Mutating a minibinder against a Bacteroidota HPt domain

Our target is an HPt domain-containing protein from Bacteroidota.

Here is the target sequence: MGVIDKEQFTETFQYFDNEIVVEIIDIFLNEYPERIEALNASIKNVDYDSLKFNSHSIKGVVANFVAPSVEQQAKELEIMGSDKNMEGAEELFAAFKISSESLVEELIELKEEFV

And here is the starting minibinder: MTPEEKLRRFAAAVLIMNRVIPDLSADQVAWLAKLIHEAAEEAGLEEQFDEFFEGFSEEKQEVIREYIQ

All the structures and binding effects are computed estimates, and none has been tested in an experiment.

We begin with two binder mutations, I16->M and L35->Q. I16, in helix 1, rests on target Y15, and L35, in helix 2, on target I27. Predicted affinity decreases sharply. M16 keeps its partner, but Q35 hardly reaches I27, and binder K6 loses target I20. A polar amide probably suits that hydrophobic contact poorly, though either mutation could contribute.

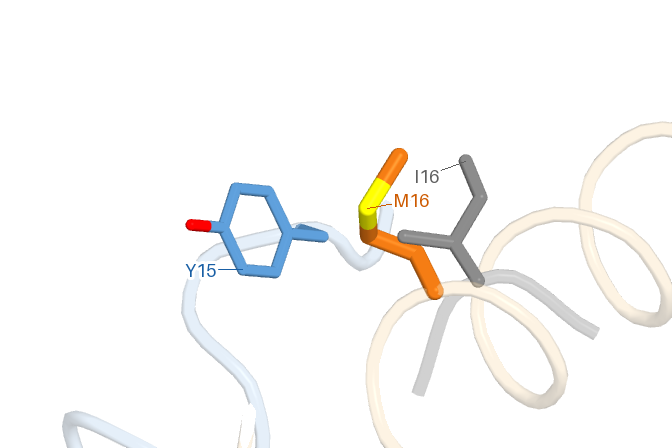
I16->M beside target Y15, with the old side chain in gray, the new one in orange and the target in blue. Here and below, any dashes link polar atoms that lie close in one sampled model; the discussion ignores those that don't recur across predictions.

Back on the starting design, take E38->R, at a helix 2 position with no stable target contact. Predicted binding is stronger, and this becomes the best design so far. R38 has no stable contact either, although binder D27 now lies against target H56. Removing a negative charge near target E31 may help.

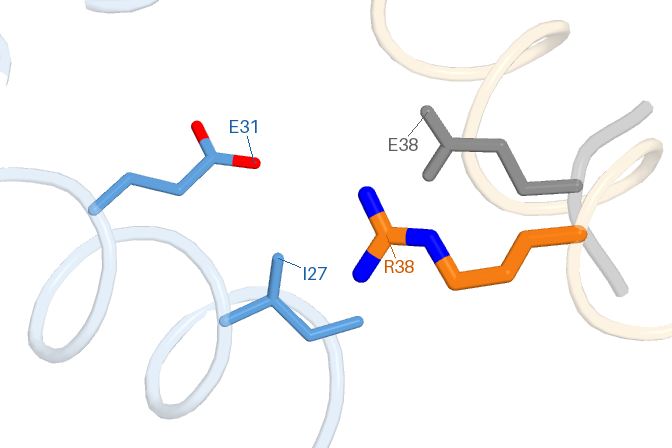
E38->R with target I27 and E31.

Next come R9->K and L35->W. Binder R9, in helix 1, forms a salt bridge with target D17, while L35 covers target I27. The calculation strongly disfavors the pair and yields no reliable binding pose. Tryptophan may be too bulky, or lysine a poor stand-in for arginine.

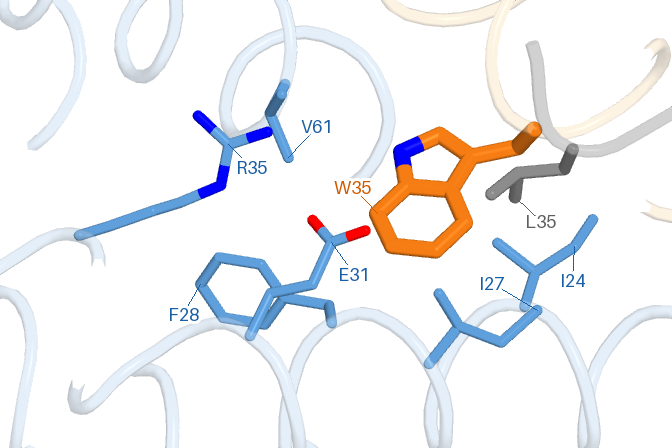
L35->W overlaid on the earlier pose, near target I24, I27, F28 and E31.

Over in helix 4 we have Y67->L, where the tyrosine just grazes target S57. This is predicted to be very damaging, and the binder can no longer be placed with confidence. So light a contact hardly explains that; perhaps the aromatic ring also supports the binder's own fold.

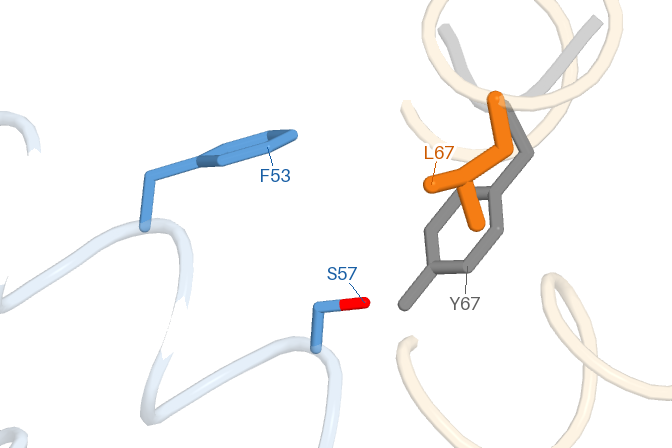
Y67->L overlaid on the earlier pose, near target F53 and S57.

Now consider K6->Y with S25->D. Binder K6, in helix 1, makes salt bridges to target E19 and E23 and leans on I20 and E23; binder S25 sits in a loop without a lasting contact. Predicted affinity increases, so both mutations join R38 in the best design so far. Y6 lies against target I20 and E23 and hydrogen-bonds to E23, while D25 stays unengaged. The ring and hydroxyl plausibly make up for the salt bridges, but we cannot divide the credit between the mutations.

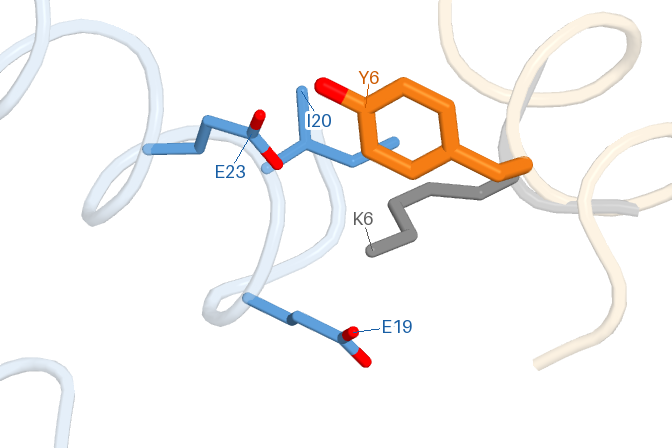
K6->Y with target E19, I20 and E23.

What about F10->A? This helix 1 phenylalanine nestles among target F16, I20 and I24. Predicted binding is much weaker. Alanine only brushes F16 and I20, so it likely leaves a hydrophobic hollow unfilled. Gains elsewhere, including a salt bridge from binder R38 to target E31, do not compensate.

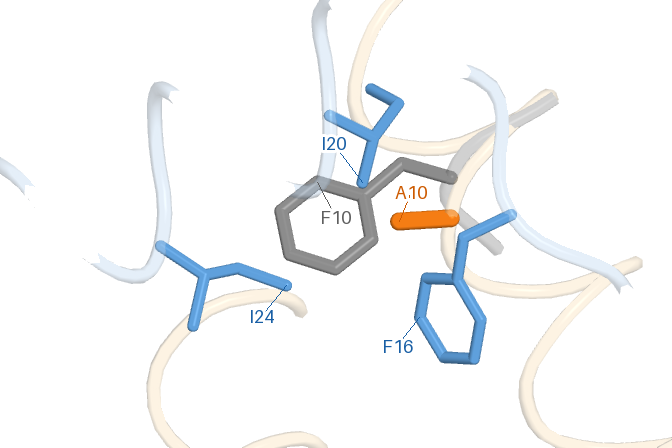
F10->A with target F16, I20 and I24.

The next variant replaces the same ring through F10->I and adds L32->H in helix 2, where leucine touches target I24 and N64. Together they are predicted to weaken binding greatly, and no dependable pose emerges. Both old residues meet I24, so a branched side chain and a more polar ring may spoil the same hydrophobic patch.

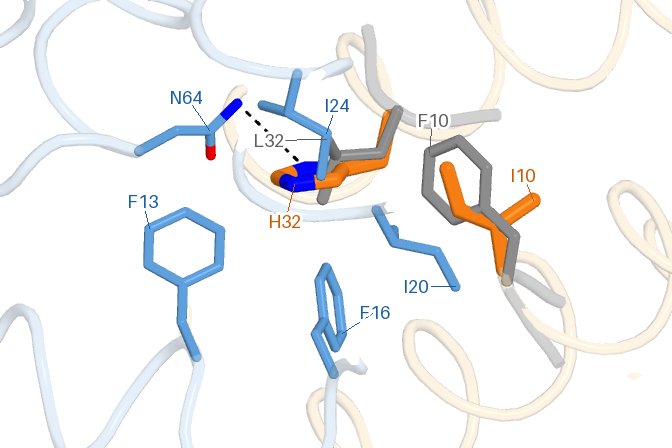
F10->I and L32->H with target F13, F16, I20, I24 and N64.

H37->Y changes a helix 2 residue that has no regular partner on the target. Predicted affinity is essentially unchanged, and we keep histidine. Tyrosine finds no partner either, which fits a position outside the interface.

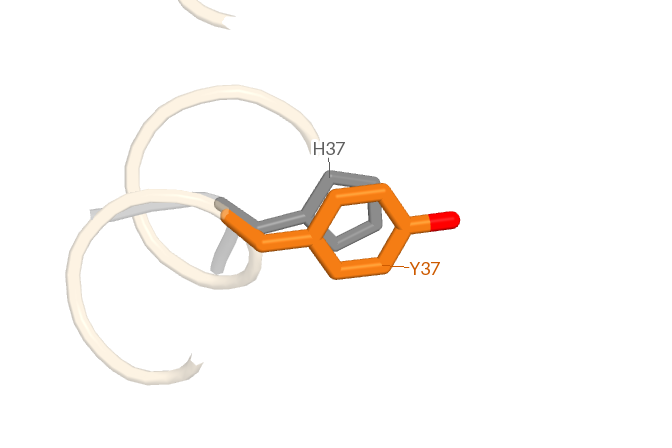
H37->Y, with no target residue near enough to draw.

Now we pair F10->Y with D27->N. F10 contacts target F16, I20 and I24, while D27, in helix 2, touches and hydrogen-bonds to target H56. Predicted affinity decreases steeply. Y10 retains the ring's partners, and N27 keeps the hydrogen bond but loses the packing. The cost could come from a hydroxyl in hydrophobic surroundings, the missing charge beside H56, or both.

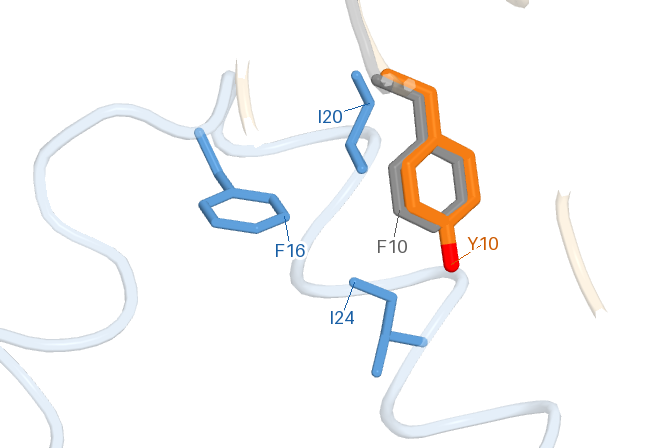
F10->Y with target F16, I20 and I24.

Further along helix 1 are I16->L and V20->F. I16 rests on target Y15, which V20 only skims. The pair is predicted to be tolerated, with little change, and is not carried forward. Both new residues contact Y15, as do binder A13 and I21, while binder W31 loses a hydrogen bond to target E31. Extra contact around Y15 seems to bring no net benefit.

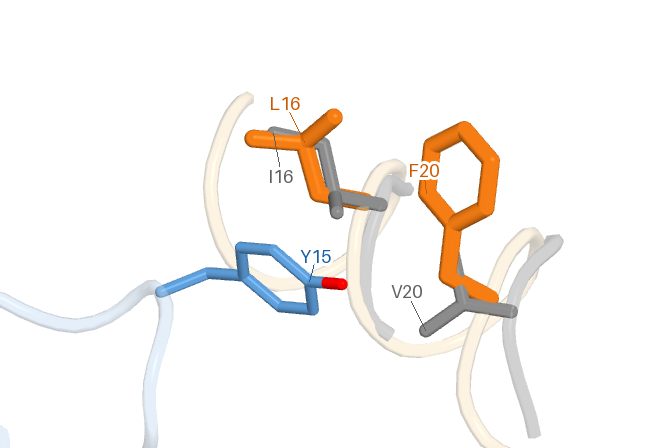
I16->L and V20->F beside target Y15.

Then we have R9->L with R38->H. R9 holds the salt bridge to target D17, and R38 lightly touches target I27 and E31. This variant is heavily disfavored by the calculation, which leaves its placement uncertain. Leucine cannot form that bridge, and losing positive charge against an acidic surface is a plausible cost at either position.

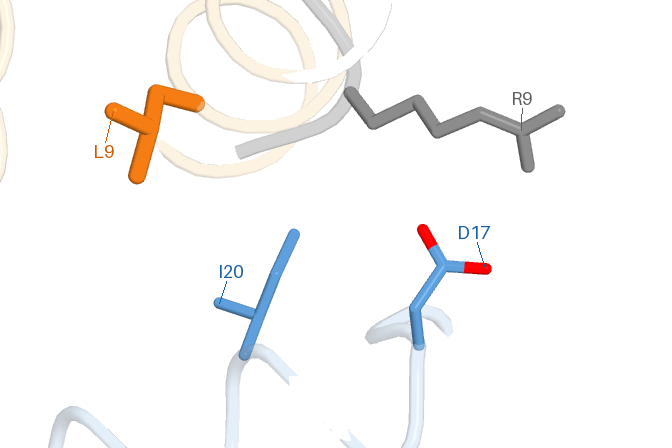
R9->L overlaid on the earlier pose, near target D17 and I20.

F10->Y returns, this time with L35->I. The old residues meet target F16, I20 and I24, and target I27, respectively. Predicted binding is weaker. Both replacements keep those partners, so the contacts do not explain the loss. Tyrosine at position 10 falls under suspicion again, though we have not seen it alone.

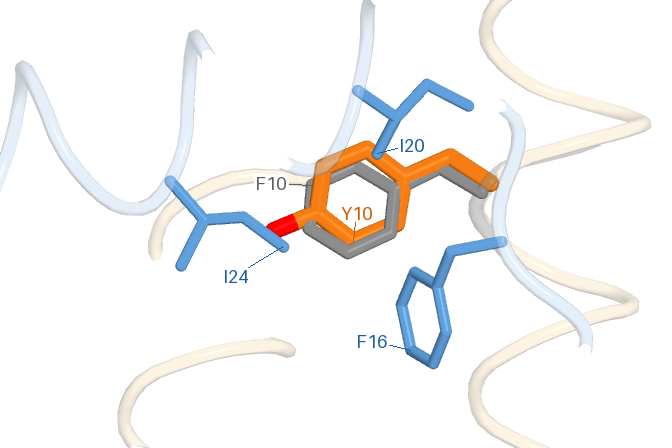
F10->Y among target F16, I20 and I24.

I16->E puts a charge where isoleucine lies against target Y15. Predicted affinity stays about level, and the best design so far keeps isoleucine. Glutamate still touches Y15, presumably through its methylene groups, and binder A13 and V20 gain contact with that ring. Position 16 apparently does not require a hydrophobic residue.

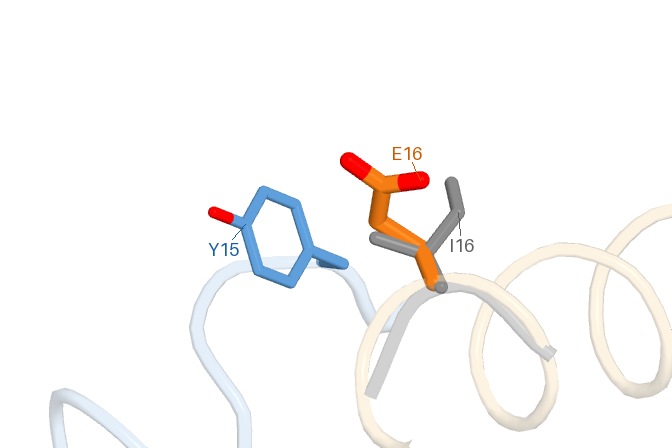
I16->E beside target Y15.

Nearby in helix 1, take M17->I and V20->I. M17 contacts target F16, and V20 grazes target Y15. The combination is predicted to be severely damaging, with no trustworthy pose to inspect. Isoleucine branches close to the backbone and may lack methionine's flexible reach, but position 20 could also be responsible.

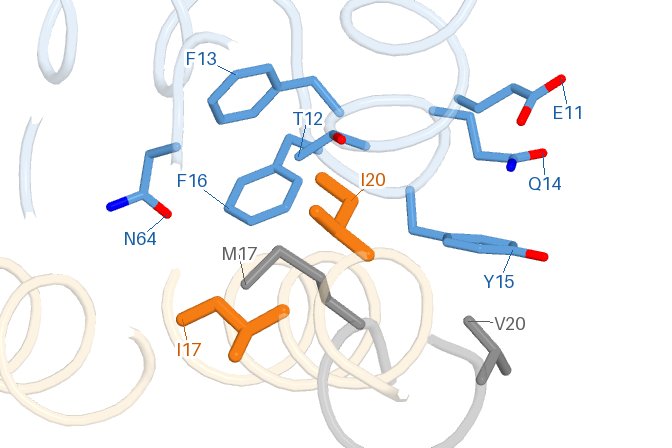
M17->I and V20->I overlaid on the earlier pose, near target T12, Y15 and F16.

With Y6->E, we replace the tyrosine that lies on target I20 and E23 and hydrogen-bonds to the latter. The mutation is predicted to weaken binding substantially. E6 still touches I20, but its negative charge sits close to E23, making repulsion the likely reason.

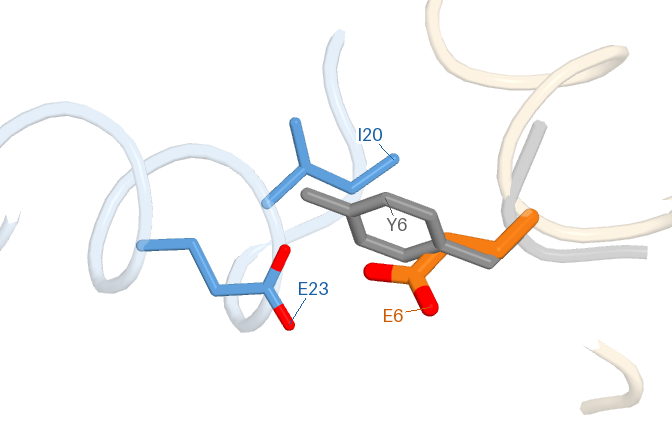
Y6->E with target I20 and E23.

Now I16->E appears together with Y67->W. I16 sits on target Y15, and Y67 just reaches target S57. The pair is predicted to be advantageous, and both enter the best design so far. E16 stays on Y15, while W67 spreads across target S57, G60 and V61. Because I16->E alone makes little difference, tryptophan probably supplies the gain. Glycine has no side chain, so G60 may let a broad ring settle close to the target helix.

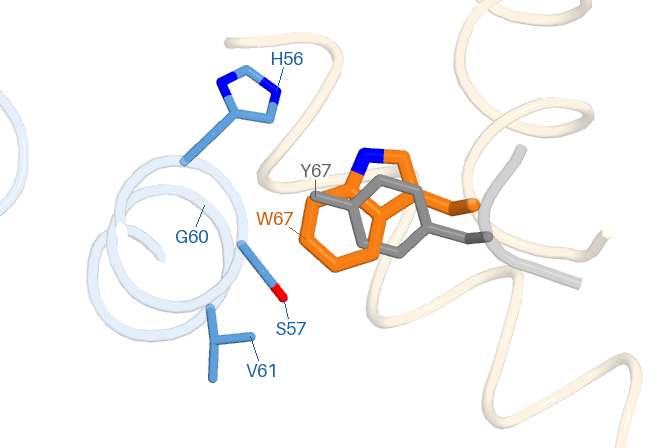
Y67->W with target H56, S57, G60 and V61.

From there we try E16->A and L32->I, where E16 touches target Y15 and L32 touches target I24 and N64. Predicted affinity decreases. The new residues keep those partners, but binder Y6 loses its packing against target E23, and binder W67 against target G60. Branching at position 32 might shift the fit, although the alanine may share the blame.

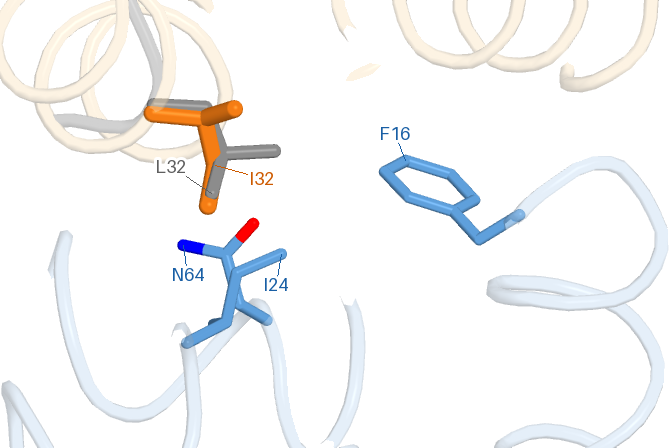
L32->I with target F16, I24 and N64.

Y6->R brings a positive charge to the site where tyrosine meets target I20 and E23. Predicted binding is about as strong as before, and tyrosine stays. Arginine gives up I20 but forms salt bridges with target E19 and E23, also resting on E19 and hydrogen-bonding to its backbone. These look like comparable ways of engaging an acidic patch.

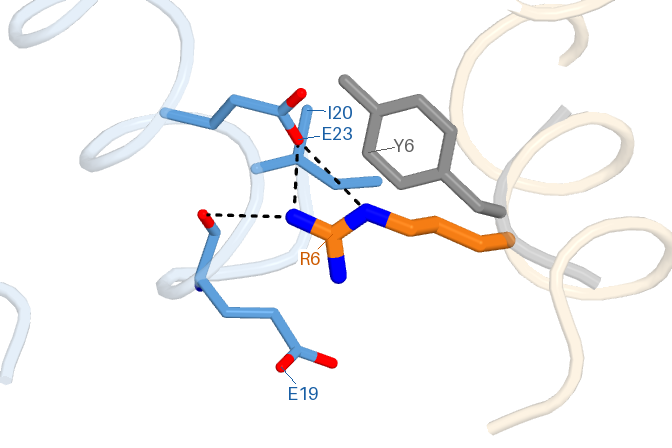
Y6->R with target E19, I20 and E23.

Consider A13->V, in helix 1, where alanine sits against target F16. Predicted binding is far weaker. Valine still touches F16, but binder V14 loses that contact, and binder E16 and V20 come away from target Y15. The larger side chain probably props the helix away from the surface.

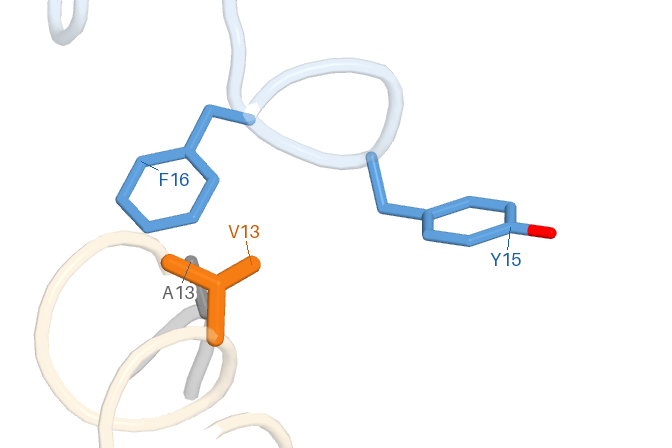
A13->V with target Y15 and F16.

The best design overall therefore carries K6->Y, I16->E, S25->D, E38->R and Y67->W. Its interface is modeled with confidence, and its predicted binding is much stronger than that of the starting design.

Here is its sequence: MTPEEYLRRFAAAVLEMNRVIPDLDADQVAWLAKLIHRAAEEAGLEEQFDEFFEGFSEEKQEVIREWIQ

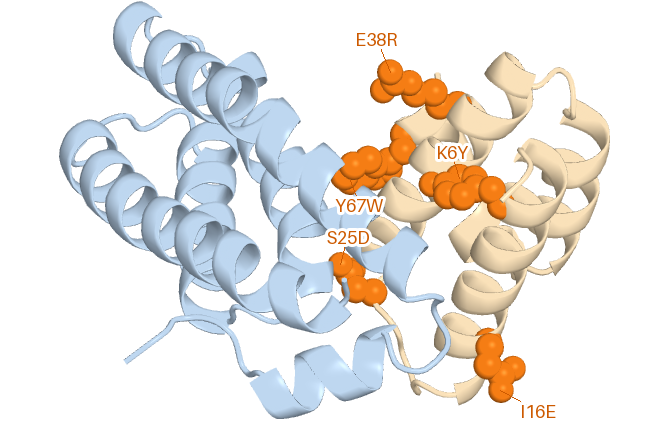
The final complex, with the target in pale blue, the binder in pale orange and the mutated side chains as orange spheres.

So what does this target want from a binder? The predictions favor a closely fitted hydrophobic center: phenylalanine at binder position 10 against target F16, I20 and I24, and a small alanine at 13. They also favor retaining binder M17, L32 and L35, along with R9 opposite target D17 and D27 opposite target H56, though that evidence comes from paired mutations. Binder W31 covers target I24, F28, V61 and F65, and binder Q28 meets target A63 and N64, but neither is varied here.

Around that center, the predictions favor tryptophan at binder position 67 and tyrosine or arginine at 6, while positions 16 and 37 allow some freedom. They argue against a negative charge facing target E23, extra bulk at binder position 13, and trading the aromatic rings at 10 and 67 for smaller aliphatic side chains.